Interviewer: An arginine on a loop of the target, Nucleotide modification associated domain-containing protein, sits among the acidic side chains of a 78-residue minibinder.

The target sequence is: MSDVPNVFSYKLVRDYGFAPNPFHGICTLGTCKPQIRRSAKVGDIIVGCGSTALKLEGKIIFAMRVSHKLSFQEYWEHEAFQIKRPNLHSSKSMAYGDNIYHRDGEAWIQEDSHHSFVGGGVNHENLLRDTSSDNVLIGEEFVYWGSSAVKLPDHLRHFAGEDLYPPSRNYRSTFTDDFRAEVDTWFKALADQGCRGRPASWR

The starting binder is: MSPREEGEAFLEKLAKIVYDPNASRQQQKVKLIWLAEEAPAGVDDRVTPLEFAFEAGEATDDMIDETMAALRAFVASQ

Folding the sequences together gives this model.
Amino acid sequence: MSDVPNVFSYKLVRDYGFAPNPFHGICTLGTCKPQIRRSAKVGDIIVGCGSTALKLEGKIIFAMRVSHKLSFQEYWEHEAFQIKRPNLHSSKSMAYGDNIYHRDGEAWIQEDSHHSFVGGGVNHENLLRDTSSDNVLIGEEFVYWGSSAVKLPDHLRHFAGEDLYPPSRNYRSTFTDDFRAEVDTWFKALADQGCRGRPASWR
Amino acid sequence: MSPREEGEAFLEKLAKIVYDPNASRQQQKVKLIWLAEEAPAGVDDRVTPLEFAFEAGEATDDMIDETMAALRAFVASQ
């Protein structure tokens, strides 16, 4: 039996503070990556790596431990996460809020957001893909470096044939238990906490 | 699936998006962004510039054809 957390790593080619959303003291993944959002369990670690496109190859944009999984409706209704609802007429951190899906009966409502169309039209492709997993990942333990992304430690790049940095844009979660334990140890030892930089795709 | 088979499956999906005669550039952009998240190694490096051209509203038919030709050559080499 495995007692170590799963580890999910993937590359970001965009970093607007939407997915992940690191603002207001809690890191969330409420859109994008529906397979990660479906598969990750409480206790698991999510690592978002930089890309050549962001000029952050080999670097870490964020890491979080999943502390909770919520449905979209639970996320929408929970008072603590109402700050995550987008406000397109405010700061960028408010405008890139990820709390954008809720139900009216069986129908999804998509709020005006980074994932809707300009002027408030529903982006049905984003709605379909985002809501294919009714799971929001909440990370109370996290570090988000954003544009100040740090180099992945060498021992996480070269551990018994494992490399935390994904070879493609498809995510990875098929690591050995020994490597997962090493990533968990690294995460627990991080000196930085919380939001430590601005999103790399902001100008 | 083998790397070549994965690349061929990706190319089939990509062609359906970028050569859809009934799709607007905006419709192609959204679908391409999601598809690119599934790109296999080697394919991802070659599709990403086209993806960004779509996002910037700068994609042209020549860019599409050039990207598809480069991807077909890469996948065939797998």
């Amino acid at each position: 039996m495995s007692d170590v957390p799963n580890v999910f790593s993937y590359k970001l080619v965009r970093d607007y503070g939407f997915a992940p959303n690191p603002f207001h003291g809690i890191c969330t993944l409420g859109t994008c990556k529906p397979q990660i959002r479906r598969s990750a369990k409480v206790g698991d670690i999510i690592v978002g790596c930089g890309s050549t496109a962001l000029k952050l190859e080999g670097k870490i944009i964020f890491a979080m431990r999943v502390s909770h999984k919520l449905s979209f409706q639970e996320y929408w209704e929970h008072e603590a996460f109402q700050i995550k609802r987008p406000n397109l007429h405010s700061s960028k951190s408010m405008a890139y809020g990820d709390n954008i899906y809720h139900r009216d009966g069986e129908a999804w409502i998509q709020e005006d957001s980074h994932h809707s169309f300009v002027g408030g039209g529903v982006n049905h492709e984003n709605l379909l893909r985002d809501t294919s997993s009714d799971n929001v990942l909440i990370g109370e333990e996290f570090v988000y470096w954003g544009s100040s992304a740090v180099k992945l430690p060498d021992h996480l790049r070269h551990f018994a044939g494992e490399d935390l940095y994904p070879p493609s844009r498809n995510y990875r979660s098929t690591f050995t238990d020994d490597f997962r334990a090493e990533v968990d140890t690294w995460f627990k030892a991080l000196a930085d906490q919380g939001c430590r930089g601005r999103p790399a795709s902001w100008r | 699936m083998s790397p070549r088979e994965e690349g061929e499956a990706f190319l089939e999906k990509l062609a359906k998006i970028v050569y859809d005669p009934n799709a607007s550039r905006q419709q192609q952009k959204v679908k391409l962004i999601w598809l690119a998240e599934e790109a296999p190694a080697g394919v991802d490096d070659r599709v990403t510039p086209l993806e960004f051209a779509f996002e910037a509203g700068e994609a042209t038919d020549d860019m599409i054809d050039e990207t598809m030709a480069a991807l077909r050559a890469f996948v065939a080499s797998q």

How do they meet?

Designer: That arginine is Arg169, and with the target's Arg14, Lys11 and Lys33 it forms a positive patch facing the binder's second and third helices. The second helix also reaches the target's Phe117 and a helical stretch from Glu125 to Asp130. These structures and all effects on binding, however plausible, are computed rather than measured. Each trial makes one or more swaps in the template, the best design so far.

Interviewer: What happens with asparagine in place of Trp34, on the binder's second helix?

Designer: It is predicted to weaken binding. Tryptophan lies against the target's Cys32, Pro34, Arg129 and Asp130 and hydrogen-bonds to its Asn126. Asparagine keeps the hydrogen bond but loses the packing, which suggests that the broad ring matters.

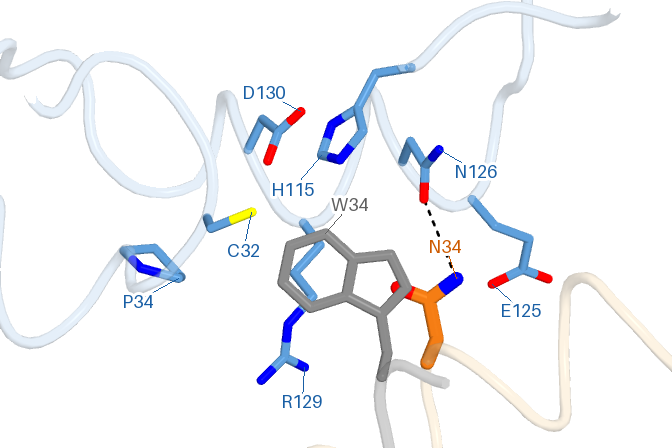
Asparagine (orange) in place of Trp34 (gray), with target residues in blue, including Cys32, Pro34, Asn126 and Arg129. Here and below, any dashes link polar atoms that lie close in one sampled model; only those that persist from model to model count as bonds in the text.

Interviewer: And asparagine in place of both Gln26 and Ala36, with glutamine in place of Glu55?

Designer: That design is far less likely to bind, by the model. In the template, Gln26 rests on the target's Phe117, Ala36 grazes its Arg169, and Glu55 forms a salt bridge with its Arg14. The variant cannot be placed reliably, so the lost charge is only one possible cause.

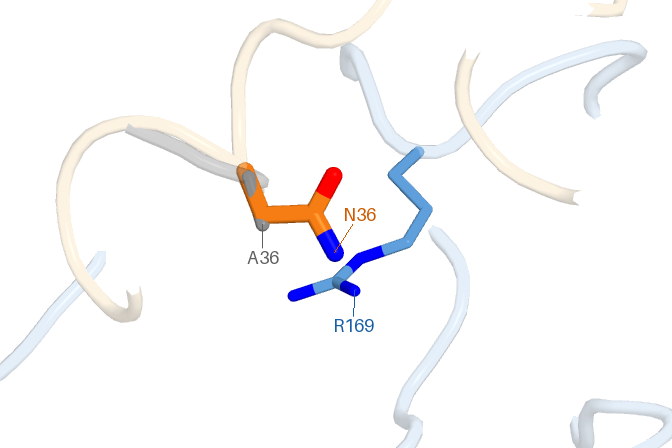
Asparagine in place of Ala36 near the target's Arg169, overlaid on the earlier design's pose.

Interviewer: On the third helix, what about leucine in place of Asp44 and aspartate in place of Glu55?

Designer: The pair is predicted to be very damaging. Asp44 pairs with the target's Lys11 and hydrogen-bonds to the backbone of its Arg169, neither of which a leucine side chain can do. Shortening Glu55 may also strain the bridge to the target's Arg14. With no dependable pose, both explanations remain guesses.

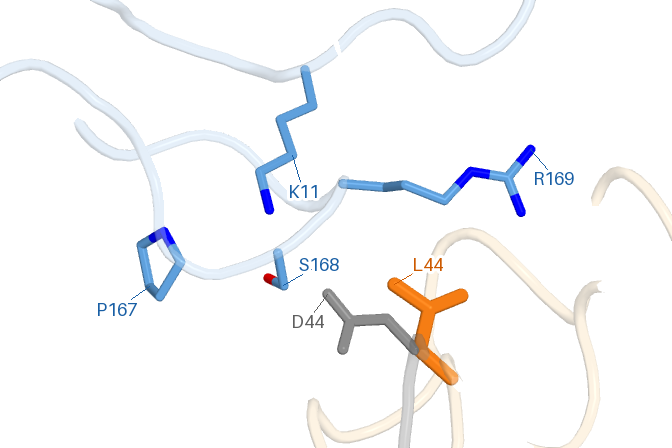
Leucine in place of Asp44, with the target's Lys11, Pro167, Ser168 and Arg169.

Interviewer: Take glutamate in place of both Gln26 and Ile33, plus glutamine in place of Met63.

Designer: Together they are predicted to strengthen binding, and this becomes the template. Glu33 lies against the target's Arg14 as isoleucine does, and adds a salt bridge. Position 26 still rests on the target's Phe117, while position 63, on the fourth helix, has no lasting contact either way. The new bridge is a plausible cause, though the trial does not isolate it.

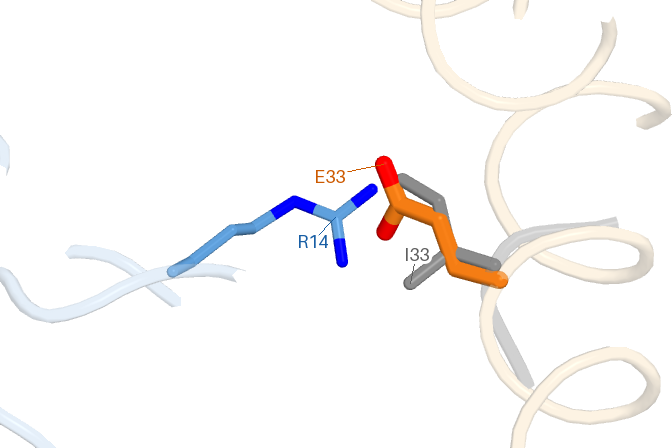
Glutamate in place of Ile33, beside the target's Arg14.

Interviewer: What of tyrosine in place of Glu26, proline in place of Trp34 and phenylalanine in place of Glu37?

Designer: The variant is predicted to bind far worse, and its position on the target is uncertain. It changes the residue facing the target's Phe117, removes the tryptophan ring, and discards the acid that bridges the target's Lys33 and Arg169. Proline may also distort the second helix.

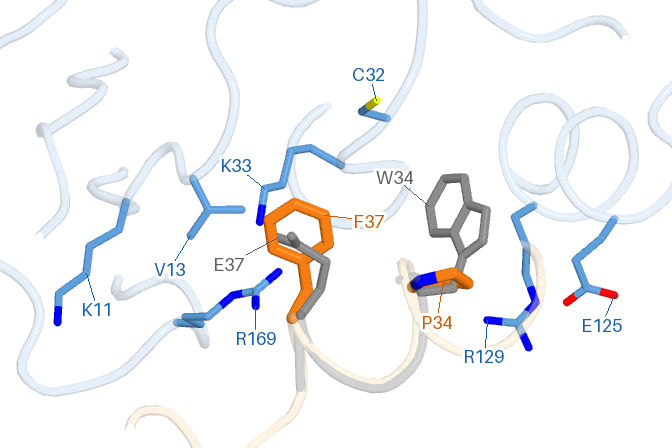
Proline in place of Trp34 and phenylalanine in place of Glu37, overlaid on the earlier pose near the target's Cys32, Lys33, Arg129 and Arg169.

Interviewer: How does glutamate in place of Trp34 fare?

Designer: It is predicted to weaken binding greatly. Tryptophan's packing and hydrogen bond give way to a glancing touch on the target's Arg129, and the binder's Glu33 loses hold of the target's Arg14. A nearby arginine apparently does not make this a good place for an acid.

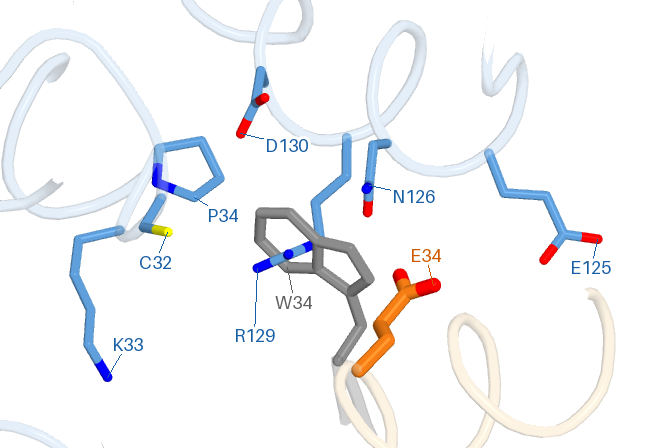
Glutamate in place of Trp34, with the target's Cys32, Pro34, Asn126, Arg129 and Asp130.

Interviewer: And leucine in place of Trp34?

Designer: By the model, that is less likely to bind. Leucine only brushes the target's Glu125 and Arg129, and the binder's Asp44 loses contact with the target's Ser168 and Arg169. Being hydrophobic seems insufficient without tryptophan's reach and hydrogen bond.

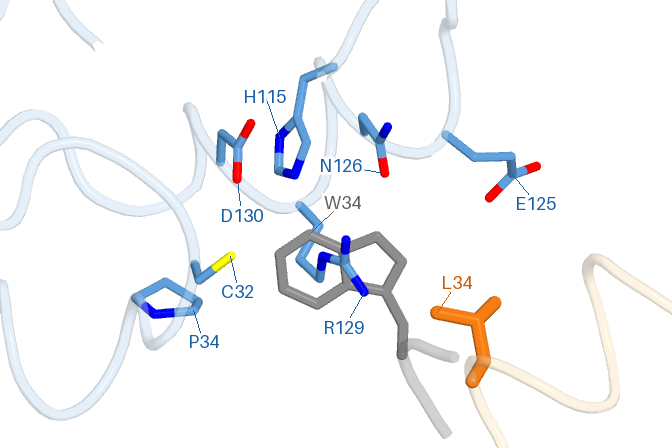
Leucine in place of Trp34, with the target's Cys32, Pro34, Glu125 and Arg129.

Interviewer: Consider phenylalanine in place of Trp34, serine in place of Glu37 and lysine in place of Glu55.

Designer: These swaps are predicted to be severely damaging. No trustworthy pose emerges, so I can only reason from the old contacts. Phenylalanine cannot hydrogen-bond to the target's Asn126, serine has no charge for its Lys33 and Arg169, and lysine could repel its Arg14.

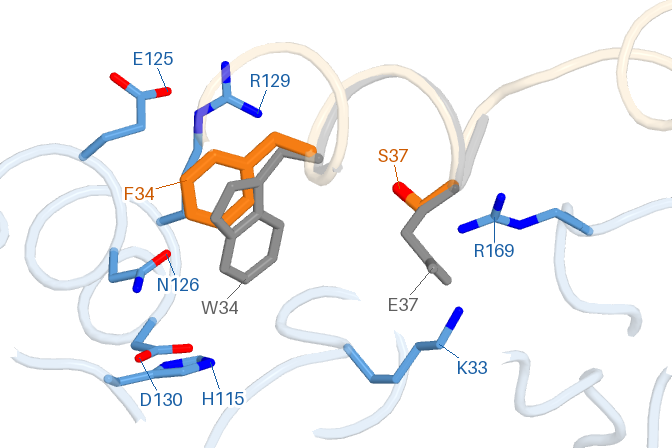
Phenylalanine in place of Trp34 and serine in place of Glu37, overlaid on the earlier pose near the target's Lys33, Asn126, Arg129 and Arg169.

Interviewer: What does aspartate in place of Glu37 do?

Designer: It is predicted to be advantageous, and it joins the template. Both acids bridge from the second helix to the target's Lys33 and Arg169, so the contacts do not explain the gain. Perhaps the shorter side chain gives up less freedom on binding.

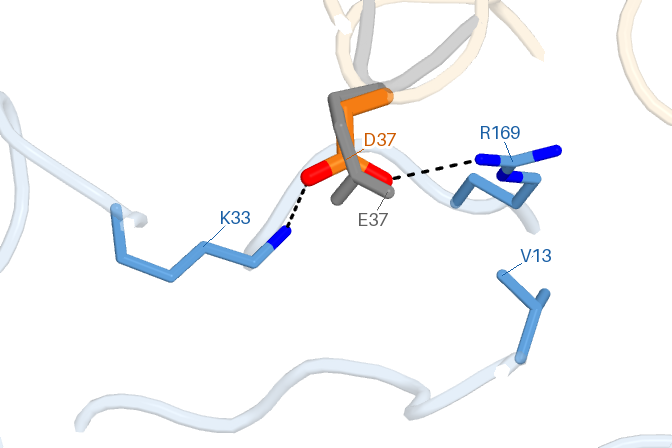
Aspartate in place of Glu37, with the target's Val13, Lys33 and Arg169.

Interviewer: How about arginine in place of Lys31 and glycine in place of Ala36?

Designer: This design is predicted to bind better, and both swaps carry forward. Arginine keeps lysine's packing against the target's Glu125 and adds a salt bridge to it, despite approaching the target's positive Arg129. Position 36 hydrogen-bonds through its backbone to the target's Arg169 before and after. The bridge may account for the gain, but glycine could contribute.

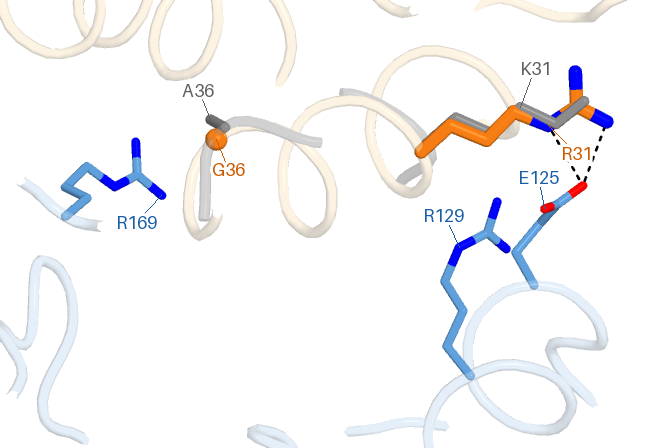
Arginine in place of Lys31 and glycine in place of Ala36, with the target's Glu125, Arg129 and Arg169.

Interviewer: And proline in place of Glu26, with histidine in place of Arg31?

Designer: Binding is predicted to weaken sharply. Position 26 loses its contact with the target's Phe117, and histidine touches the target's Glu125 without the salt bridge, as suits a mostly uncharged side chain. Proline might unsettle the helix too, and the blame cannot be divided.

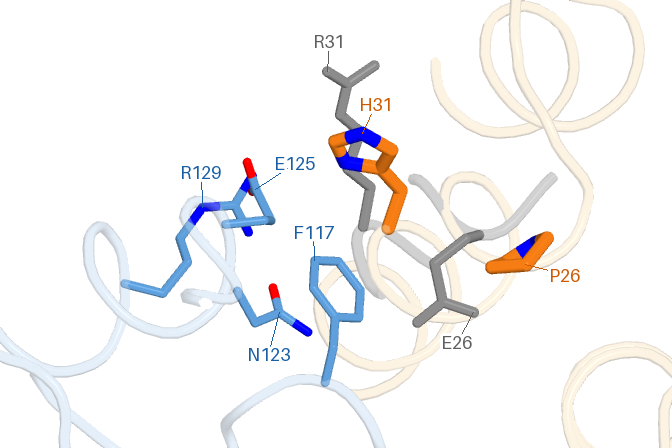
Histidine in place of Arg31 and proline in place of Glu26, with the target's Phe117, Asn123, Glu125 and Arg129.

Interviewer: What follows from glutamate in place of Phe52, on the third helix?

Designer: The model makes it much less likely to bind. Phenylalanine covers the target's Val13, Arg14 and Ala53, whereas glutamate scarcely reaches Ala53. The binder's Ala39 trades the target's Ser168 for Arg169, while its Glu33 and Asp37 lose their bridges to the target's Arg14 and Arg169, respectively. This spot appears to need nonpolar bulk despite the surrounding positive charge.

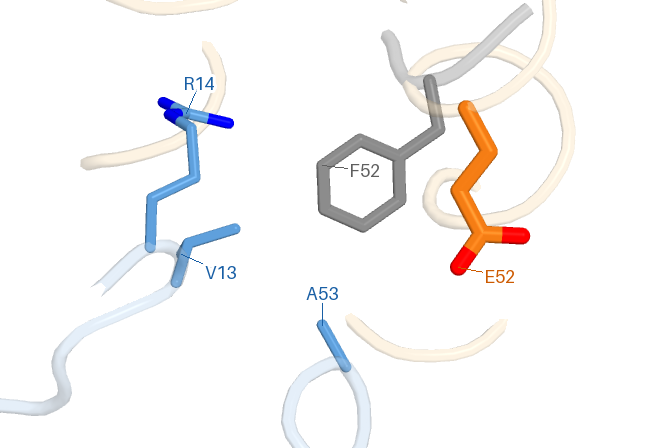
Glutamate in place of Phe52, with the target's Val13, Arg14 and Ala53.

Interviewer: What about aspartate in place of Trp34?

Designer: That swap is predicted to be highly damaging. Of tryptophan's partners on the target, aspartate keeps only Arg129. The binder's Glu26, Gln27 and Val30 find new contacts, but its Arg31 stops packing against the target's Glu125. The new contacts seemingly cannot repay the loss of the ring.

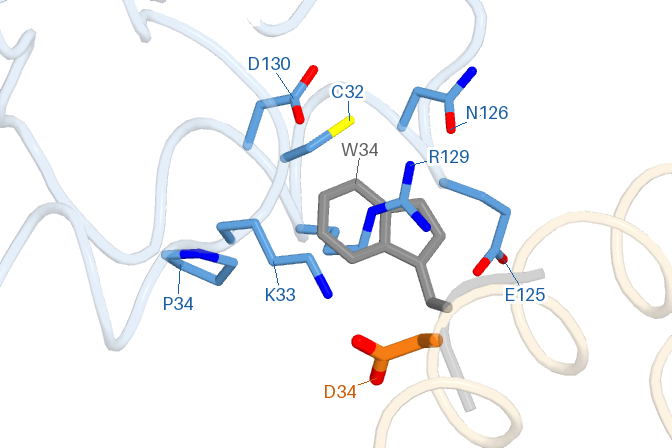
Aspartate in place of Trp34, with the target's Cys32, Pro34, Glu125, Arg129 and Asp130.

Interviewer: And aspartate in place of Glu33?

Designer: It is predicted to bind worse. The salt bridge to the target's Arg14 survives, but the packing against that residue goes. Glutamate's extra methylene probably lets it lie along the arginine while pairing with its charge.

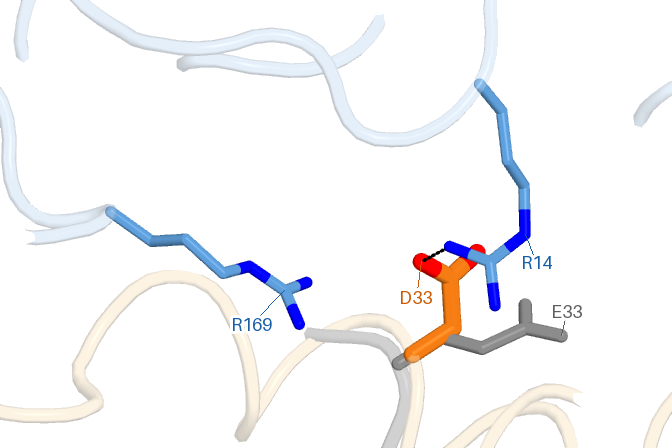
Aspartate in place of Glu33, with the target's Arg14 and Arg169.

Interviewer: Take glycine in place of Val30, alanine in place of Gly36 and tyrosine in place of Phe74.

Designer: The combination is predicted to weaken binding greatly. Valine leans on the target's Glu125, which glycine hardly touches, and the binder's Glu33 loses its packing on the target's Arg14. Position 36 keeps its backbone hydrogen bond, and position 74, on the fourth helix, has no stable target contact either way. Glycine at 30 may cost both packing and helix stability, but it is not tested alone.

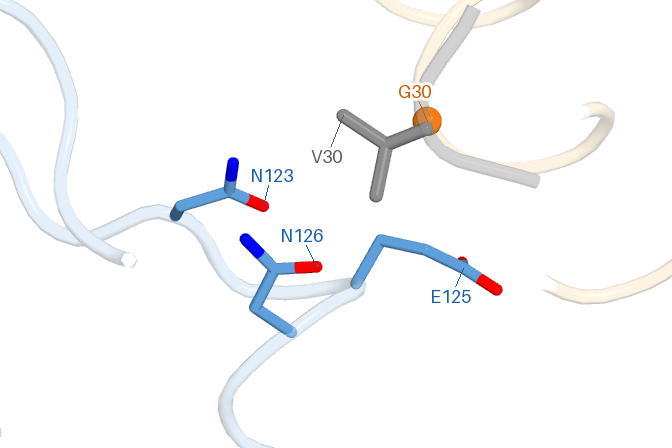
Glycine in place of Val30, with the target's Asn123, Glu125 and Asn126.

Interviewer: What happens with valine in place of Glu51 and glutamine in place of Glu55?

Designer: The result is far less likely to bind, by the model. Glu51 bridges the target's Arg14 and Arg169, and valine holds neither. Gln55 offers Arg14 a hydrogen bond instead of a salt bridge, and the binder's Glu33 also lets go of that arginine. This suggests that the acids around it work as a group.

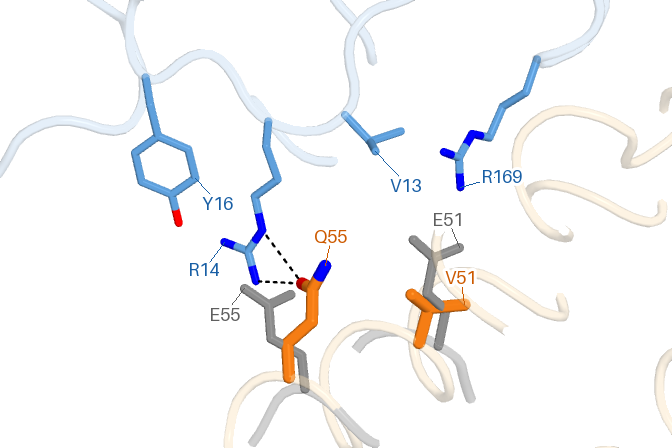
Valine in place of Glu51 and glutamine in place of Glu55, with the target's Val13, Arg14, Tyr16 and Arg169.

Interviewer: How does tyrosine in place of Trp34 fare?

Designer: It is predicted to be damaging. Tyrosine retains the hydrogen bond to the target's Asn126 and the contact with its Arg129, but loses its Cys32, Pro34 and Asp130. A single ring apparently cannot span the same surface.

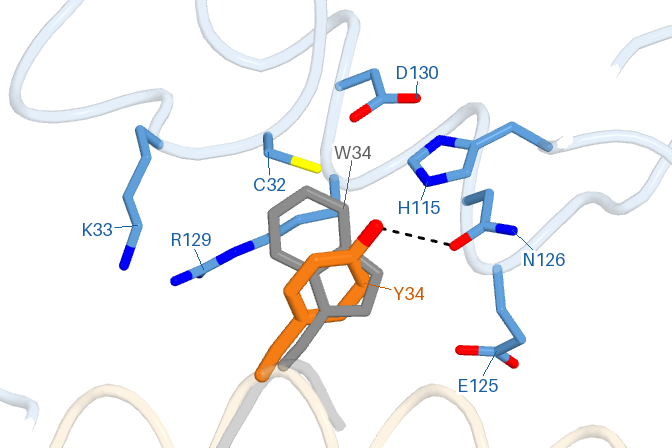
Tyrosine in place of Trp34, with the target's Cys32, Asn126, Arg129 and Asp130.

Interviewer: Which design is best overall?

Designer: The template carrying Glu26, Arg31, Glu33, Gly36, Asp37 and Gln63. It is predicted to bind far better than the starting binder, and its interface is modelled with confidence.

Its sequence is: MSPREEGEAFLEKLAKIVYDPNASREQQKVRLEWLGDEAPAGVDDRVTPLEFAFEAGEATDDQIDETMAALRAFVASQ

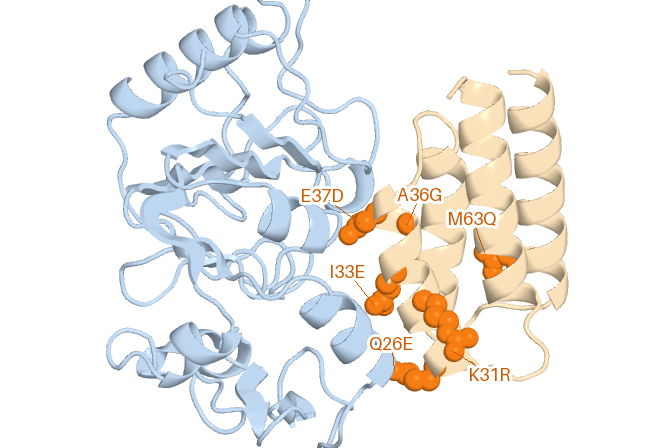
The whole final complex, with the target pale blue, the binder pale orange and side chains that differ from the start as orange spheres.

Interviewer: So what does this target want from a binder?

Designer: The predictions favor large aromatic side chains set among well-placed acids. Binder position 34 prefers tryptophan, which spans the target's Cys32, Pro34, Arg129 and Asp130 while hydrogen-bonding to its Asn126. Position 52 suits phenylalanine, over the target's Val13, Arg14 and Ala53.

For the target's Arg14, Lys33 and Arg169, they favor glutamate at binder positions 33, 51 and 55 and aspartate at 37 and 44. Length matters as well as charge, with the longer acid preferred at 33 and the shorter at 37. Facing the target's Glu125, they favor valine at 30 and arginine at 31. The support for 30, 31, 44, 51 and 55 comes only from combined swaps, so it is less certain.

The predictions argue against smaller side chains at 34 and especially against acids at 34 or 52. More tentatively, they argue against neutralizing or reversing the acidic cluster, stripping the side chain from position 30, or putting proline in the second helix.